Designing a minibinder for an N-acetyltransferase domain-containing protein

A leucine on a surface helix marks this site on the target, an N-acetyltransferase domain-containing protein, with positively charged loops on either side. The starting binder has 66 residues and meets the site with two helices and a C-terminal tail.

Target sequence: MDIQYKKLTVKELDTFIDMRIKQLREEGAQEEINLKPGLRDYYERHMANGTFVSWLAVDGNKIVGTSGISFVEKPPYFACPSGKMGLLSSMFTENEYRRLGIAKKLLANVVNEAKIYGCGTVQITASNMGVLLYTDFGFKKNNNFMQYKL

Starting binder: SEEEFWRAFEQELDQLPSAYDAWEQQIQQQPNASEEEKERQMDAMQEQMRREFRDILRKYGMEDMF

Every verdict on binding comes from assessing a predicted interface, so structures and outcomes alike are computed, not measured. Each variant is made from the best design so far, the incumbent, and compared with it. Residues numbered up to 66 are the binder's, and those from 98 upward are the target's.

Q: E24, on the binder's first helix, forms a salt bridge with target K141. Is E24K bad news for binding?

A: Yes, predicted binding suffers. The variant has no reliably modelled pose, so its contacts are unknown. Replacing attraction to K141 with repulsion is the likely cause.

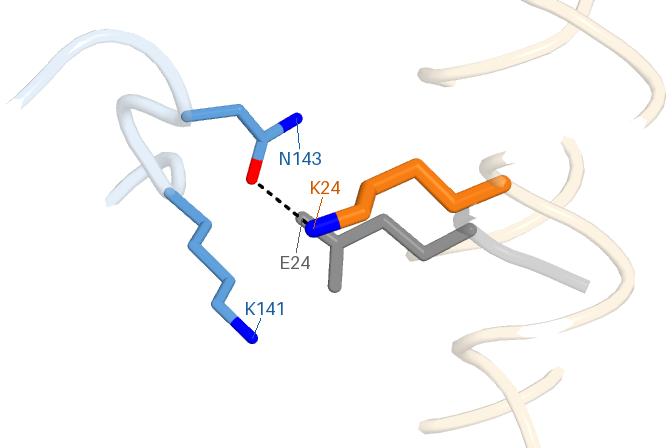
E24K near target K141 and N143, with the old side chain gray, the new one orange and target residues blue. Throughout, dashed lines are the polar contacts of just the one model drawn; the text counts only contacts that most of the models share.

Q: In the tail, M65 rests against target R99 and L100 and makes a backbone hydrogen bond with G101. Might the M65L variant be expected to bind more poorly?

A: No; predicted binding is similar, and the incumbent stays. Leucine touches only R99, which suggests that methionine's other contacts contribute little.

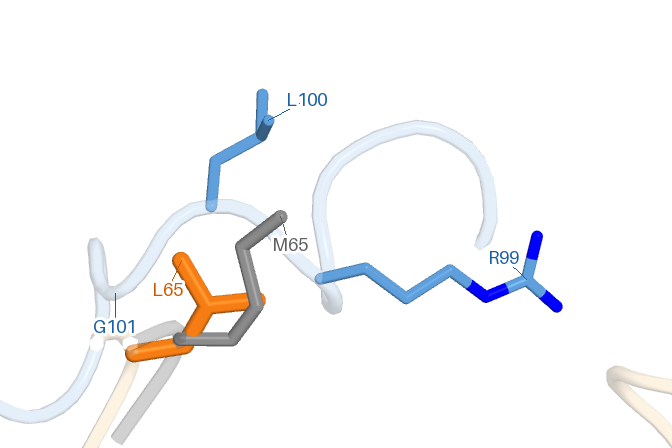
M65L beside target R99, L100 and G101.

Q: Suppose the budget covers only variants that improve binding. Does M65Y, replacing that same methionine beside target R99, L100 and G101, qualify?

A: It qualifies; predicted binding goes up, and M65Y is kept. Tyrosine lies against target R98 and hydrogen-bonds to it, while the backbone of binder residues 64 to 66 pairs with target R99 through I102. This better-seated tail probably outweighs the loss of E10's salt bridge to R99 and Q46's packing against K140 and K141.

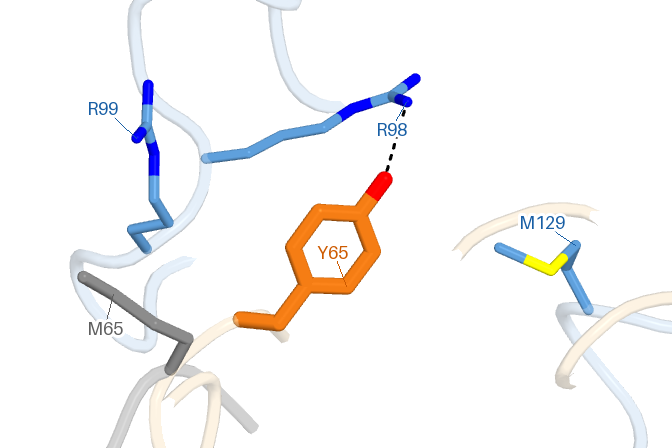
M65Y with target R98, R99 and M129, the old binder laid onto the new pose.

Q: E10, on the first helix, now has no lasting target contact, and M62 in the tail touches target R99. Does E10R with M62L help, hurt or make no difference?

A: The prediction is neutral, and neither is kept. R10 comes near the similarly charged R98, L62 still touches R99, and binder F66 reaches target M129. Small gains and costs may cancel.

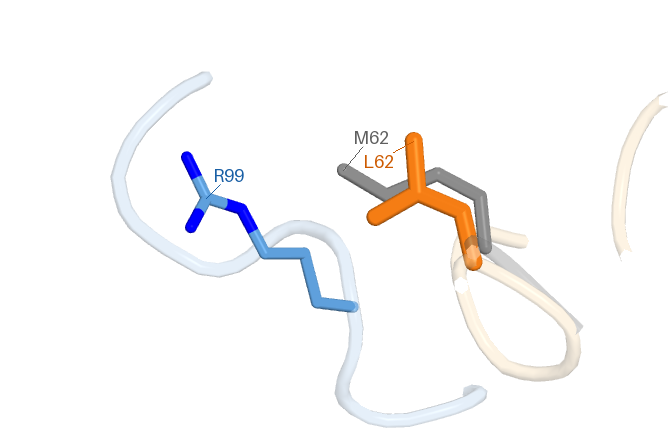
M62L beside target R99.

Q: E39, on the second helix, has no regular partner on the target. How does E39Q affect the thermodynamic favourability of binding?

A: It is predicted to go up, and E39Q joins the incumbent. Glutamine hydrogen-bonds to the backbone of target K141, plausibly because its amide can donate a hydrogen where glutamate cannot. Binder M42 also meets K141, and Q28 and Q46 gain hydrogen bonds to N143 and T135 respectively, although E24's bond to N143 and M49's contact with T135 lapse.

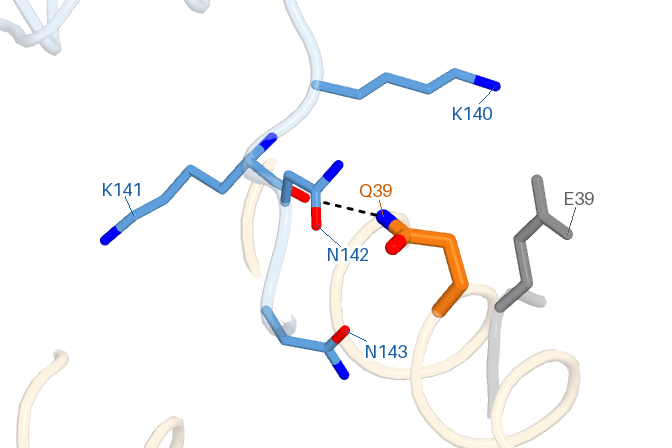
E39Q with target K140, K141, N142 and N143.

Q: E24 pairs with target K141, and second-helix R50 touches D136. The terminal F66 bonds to the backbone of I102 through K104 and nestles against A103, M129 and L133. Good or bad for binding: E24K, R50S and F66P together?

A: Bad, by prediction, so the incumbent stands. K24 faces the positive K141, and S50 hardly reaches the target. Proline, which lacks a backbone NH, loses the K104 bond, and the M129 contact goes too. Any of these could contribute, though E24K is already unfavourable alone.

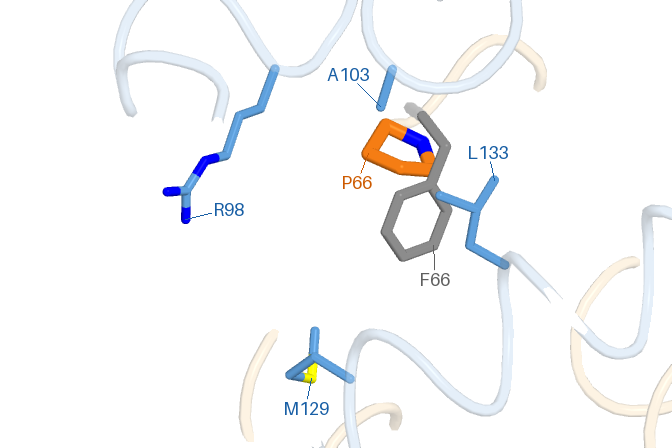
F66P with target R98, A103, M129 and L133.

Q: P17, on the first helix, sits against target N128, V131 and L132. Is P17V bad news for binding?

A: Yes, modelled binding suffers, and proline stays. Valine keeps N128 and L132 but misses V131, and binder D14 loses its backbone hydrogen bond to N128. A poorer fit along this target helix seems to outweigh a new salt bridge from binder D21 to K141.

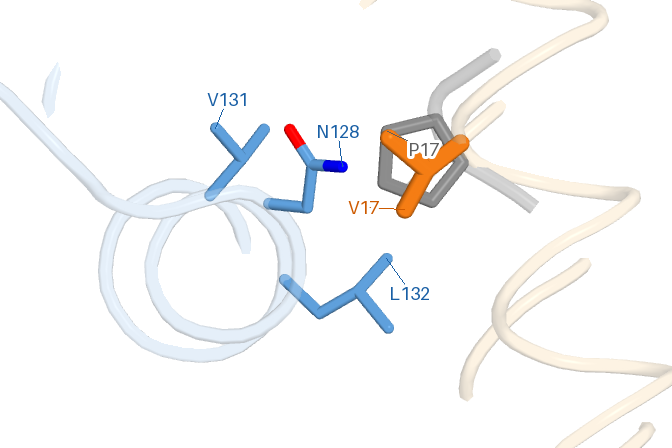
P17V beside target N128, V131 and L132.

Q: On the second helix, E35 grazes target N143 and N144, R54 forms a salt bridge with D136, and L57 has no persistent contact. Might a variant with E35N, R54L and L57Q bind more poorly?

A: No; it is expected to bind better, and all three carry forward. L54 only brushes D136, and neither N35 nor Q57 holds a target contact. Elsewhere, binder D14 and Y65 gain packing with M129, and F66 with L132. The substituted residues' own contacts do not explain the gain, and none can be credited alone.

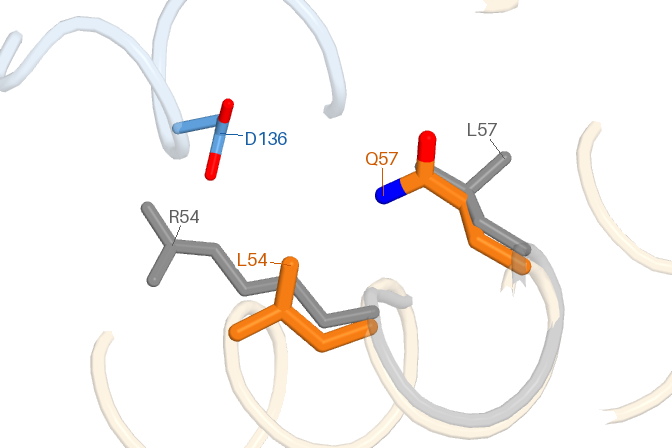
R54L and L57Q with target D136.

Q: First-helix Q28 touches target N143, while second-helix D55 has no stable partner there. If only improvements earn a place, does Q28N with D55A qualify?

A: It doesn't; predicted binding is flat. The shorter amide still touches N143 and hydrogen-bonds to it, and A55 stays out of contact. Either amide appears adequate at position 28.

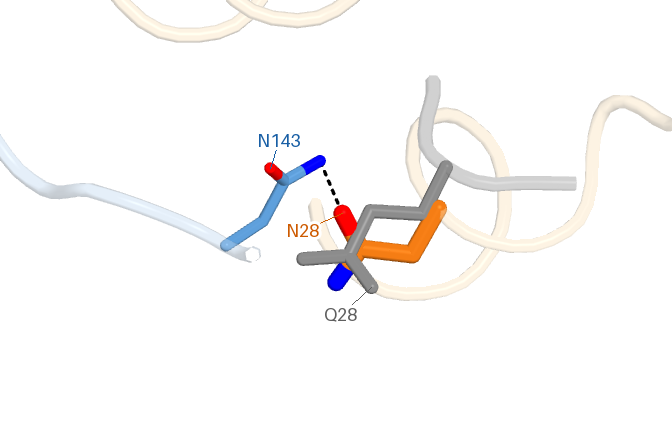
Q28N beside target N143.

Q: M49, on the second helix, leans on target L132. How does M49L rate: helpful, harmful or neutral?

A: Neutral in the prediction, so methionine remains. Leucine only skims V131, L132 and T135, and binder S18 loses a hydrogen bond to N128. Neighbouring nonpolar residues may cover L132 well enough to compensate.

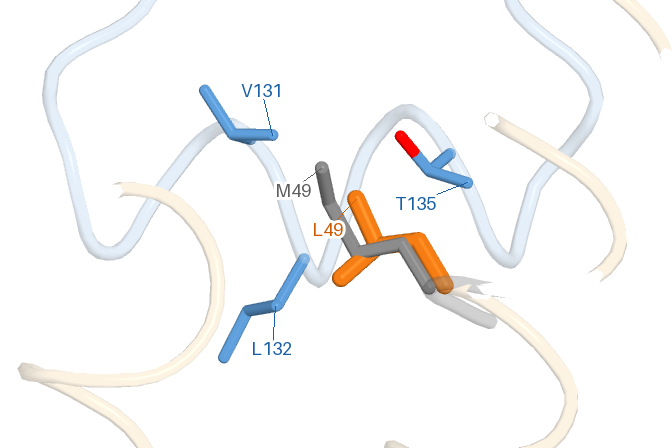
M49L with target V131, L132 and T135.

Q: On the first helix, L16 touches target L132 and Q28 touches N143; on the second, M42 lies against K141. What do L16Q, Q28E and M42I together do to the favourability of binding?

A: It is predicted to fall sharply, and all are discarded. Each new residue keeps the old partner, and I42 adds N143. However, the hydrogen bonds from binder D14 and S18 to N128 disappear, as does Y65's contact with M129. A polar glutamine against the oily L132 is a plausible culprit, but this variant does not isolate it.

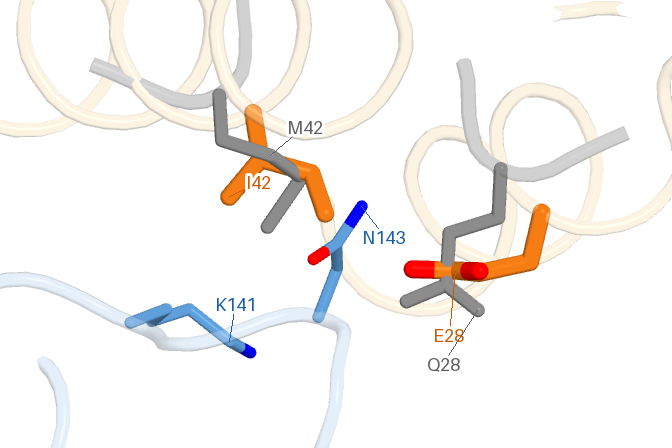
M42I and Q28E with target K141 and N143.

Q: E24 has its salt bridge to target K141 and, in this incumbent, a hydrogen bond to N143. D64 bonds to G101 through the backbone, as Y65 does to R99 while touching R98, R99 and M129. Good or bad for binding: E24L, D64A and Y65F?

A: Bad, as computed, and none is kept. L24 loses hold of the target, and F65 no longer reaches M129. The tail's backbone bonds survive, with A64 adding one to L100. Losing the charge pair is a reasonable explanation, though the missing tyrosine hydroxyl may also matter.

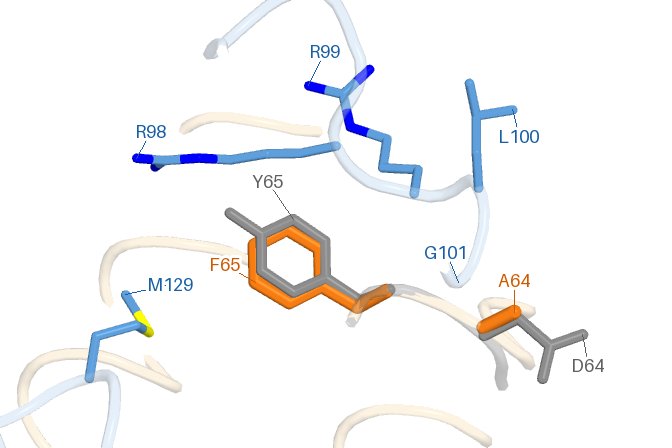
Y65F and D64A with target R98, R99, L100, G101 and M129.

Q: First-helix S18 hydrogen-bonds to target N128, and D64 pairs with the backbone of G101. Is S18D with D64S bad news for binding?

A: No, the predicted news is neutral, and the incumbent holds. Both bonds persist, presumably because aspartate can also accept a hydrogen bond and position 64 binds through its main chain.

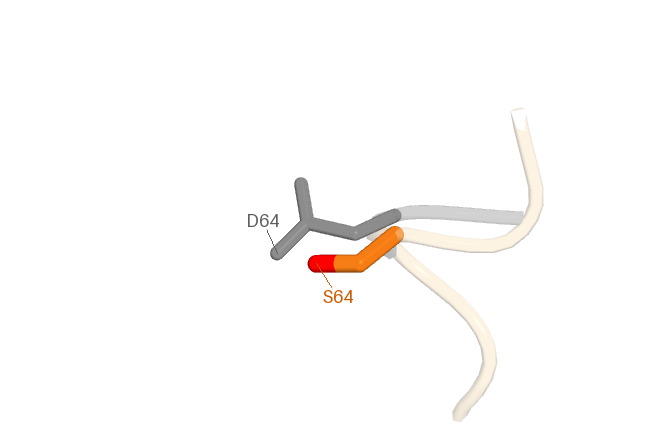
D64S, with no target residue close enough to be drawn.

Q: P17 still contacts target N128, V131 and L132. With E35N, R54L and L57Q now in place, might P17V be expected to bind more poorly?

A: Yes, poorer binding is expected, and proline is retained. Valine again misses V131, while binder D14 loses N128 and M129, and L16 leaves L132. The substitution seems to disturb how this stretch of helix sits.

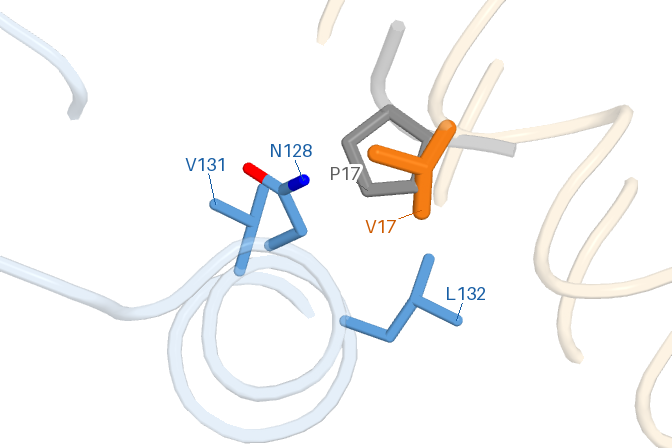
P17V with target N128, V131 and L132.

Q: First-helix W6 lies against target R99, and R50 against T135 and D136. On a budget reserved for improvements, does W6L with R50N qualify?

A: It does; computed binding rises, and this variant becomes the incumbent. N50 keeps both contacts and adds a hydrogen bond to D136, while L6 scarcely reaches R99. In the tail, D64 regains its backbone bond to L100 and Y65 its hydrogen bond to R98. Asparagine may fit the target helix better, or leucine may give the tail room; their effects are not separated.

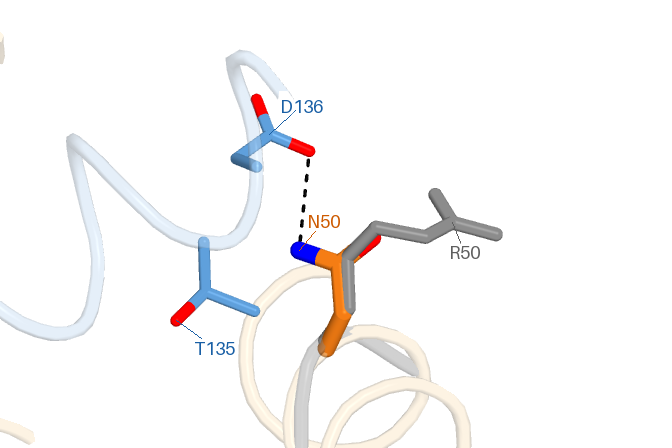
R50N beside target T135 and D136.

Q: In this incumbent too, P17 meets target N128, V131 and L132. Does P17V help, hurt or leave binding alone here?

A: It is predicted to be neutral and is not adopted. D14's bond to N128 and L16's contact with L132 are lost again, but valine now keeps V131, and binder N35 and Q39 gain hydrogen bonds with N143. These differences may explain why this background tolerates it.

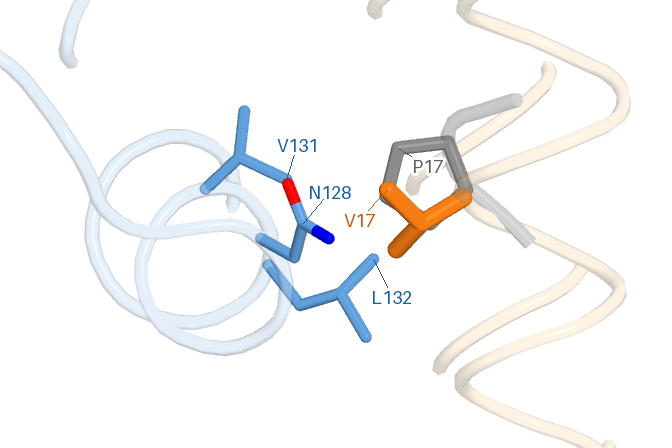
P17V near target N128, V131 and L132.

The best design overall carries W6L, E35N, E39Q, R50N, R54L, L57Q and M65Y. It is predicted to bind far better than the starting design, and its interface is modelled with confidence.

Final binder: SEEEFLRAFEQELDQLPSAYDAWEQQIQQQPNASNEEKQRQMDAMQEQMNREFLDIQRKYGMEDYF

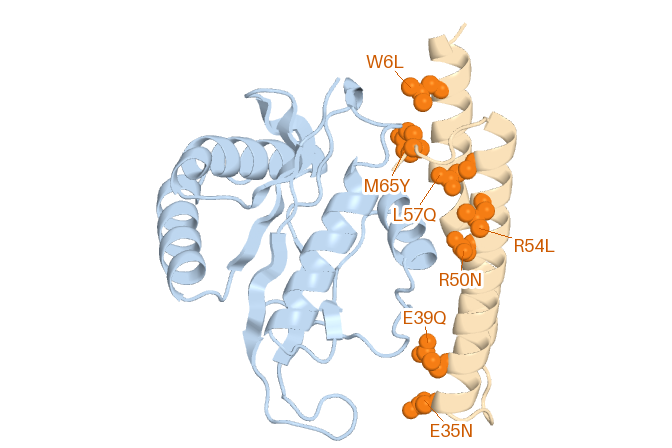
The whole final complex, with the target pale blue, the binder pale orange and side chains that differ from the start as orange spheres.

The predictions favour a nonpolar surface around target L132, supplied by binder L13, L16, P17, M49 and F53. Leucine is tolerated at 49, proline is more dependable than valine at 17, and a polar residue at 16 is suspect, though tried only in combination. Beside this patch, the neutral amides Q46 and N50 hydrogen-bond to target T135 and D136, and a salt bridge to D136 appears dispensable.

In the tail, they favour backbone pairing of positions 64 to 66 with target R99 through K104, with tyrosine at 65 reaching R98 and phenylalanine at 66 against M129 and L133. The side chain at 64 seems less important, whereas proline at 66 risks interrupting the pairing.

Around target K141 and N143, they favour glutamate at 24, glutamine at 39 and an amide at 28. The clearest thing to avoid there is a positive charge at 24, facing the target's lysine.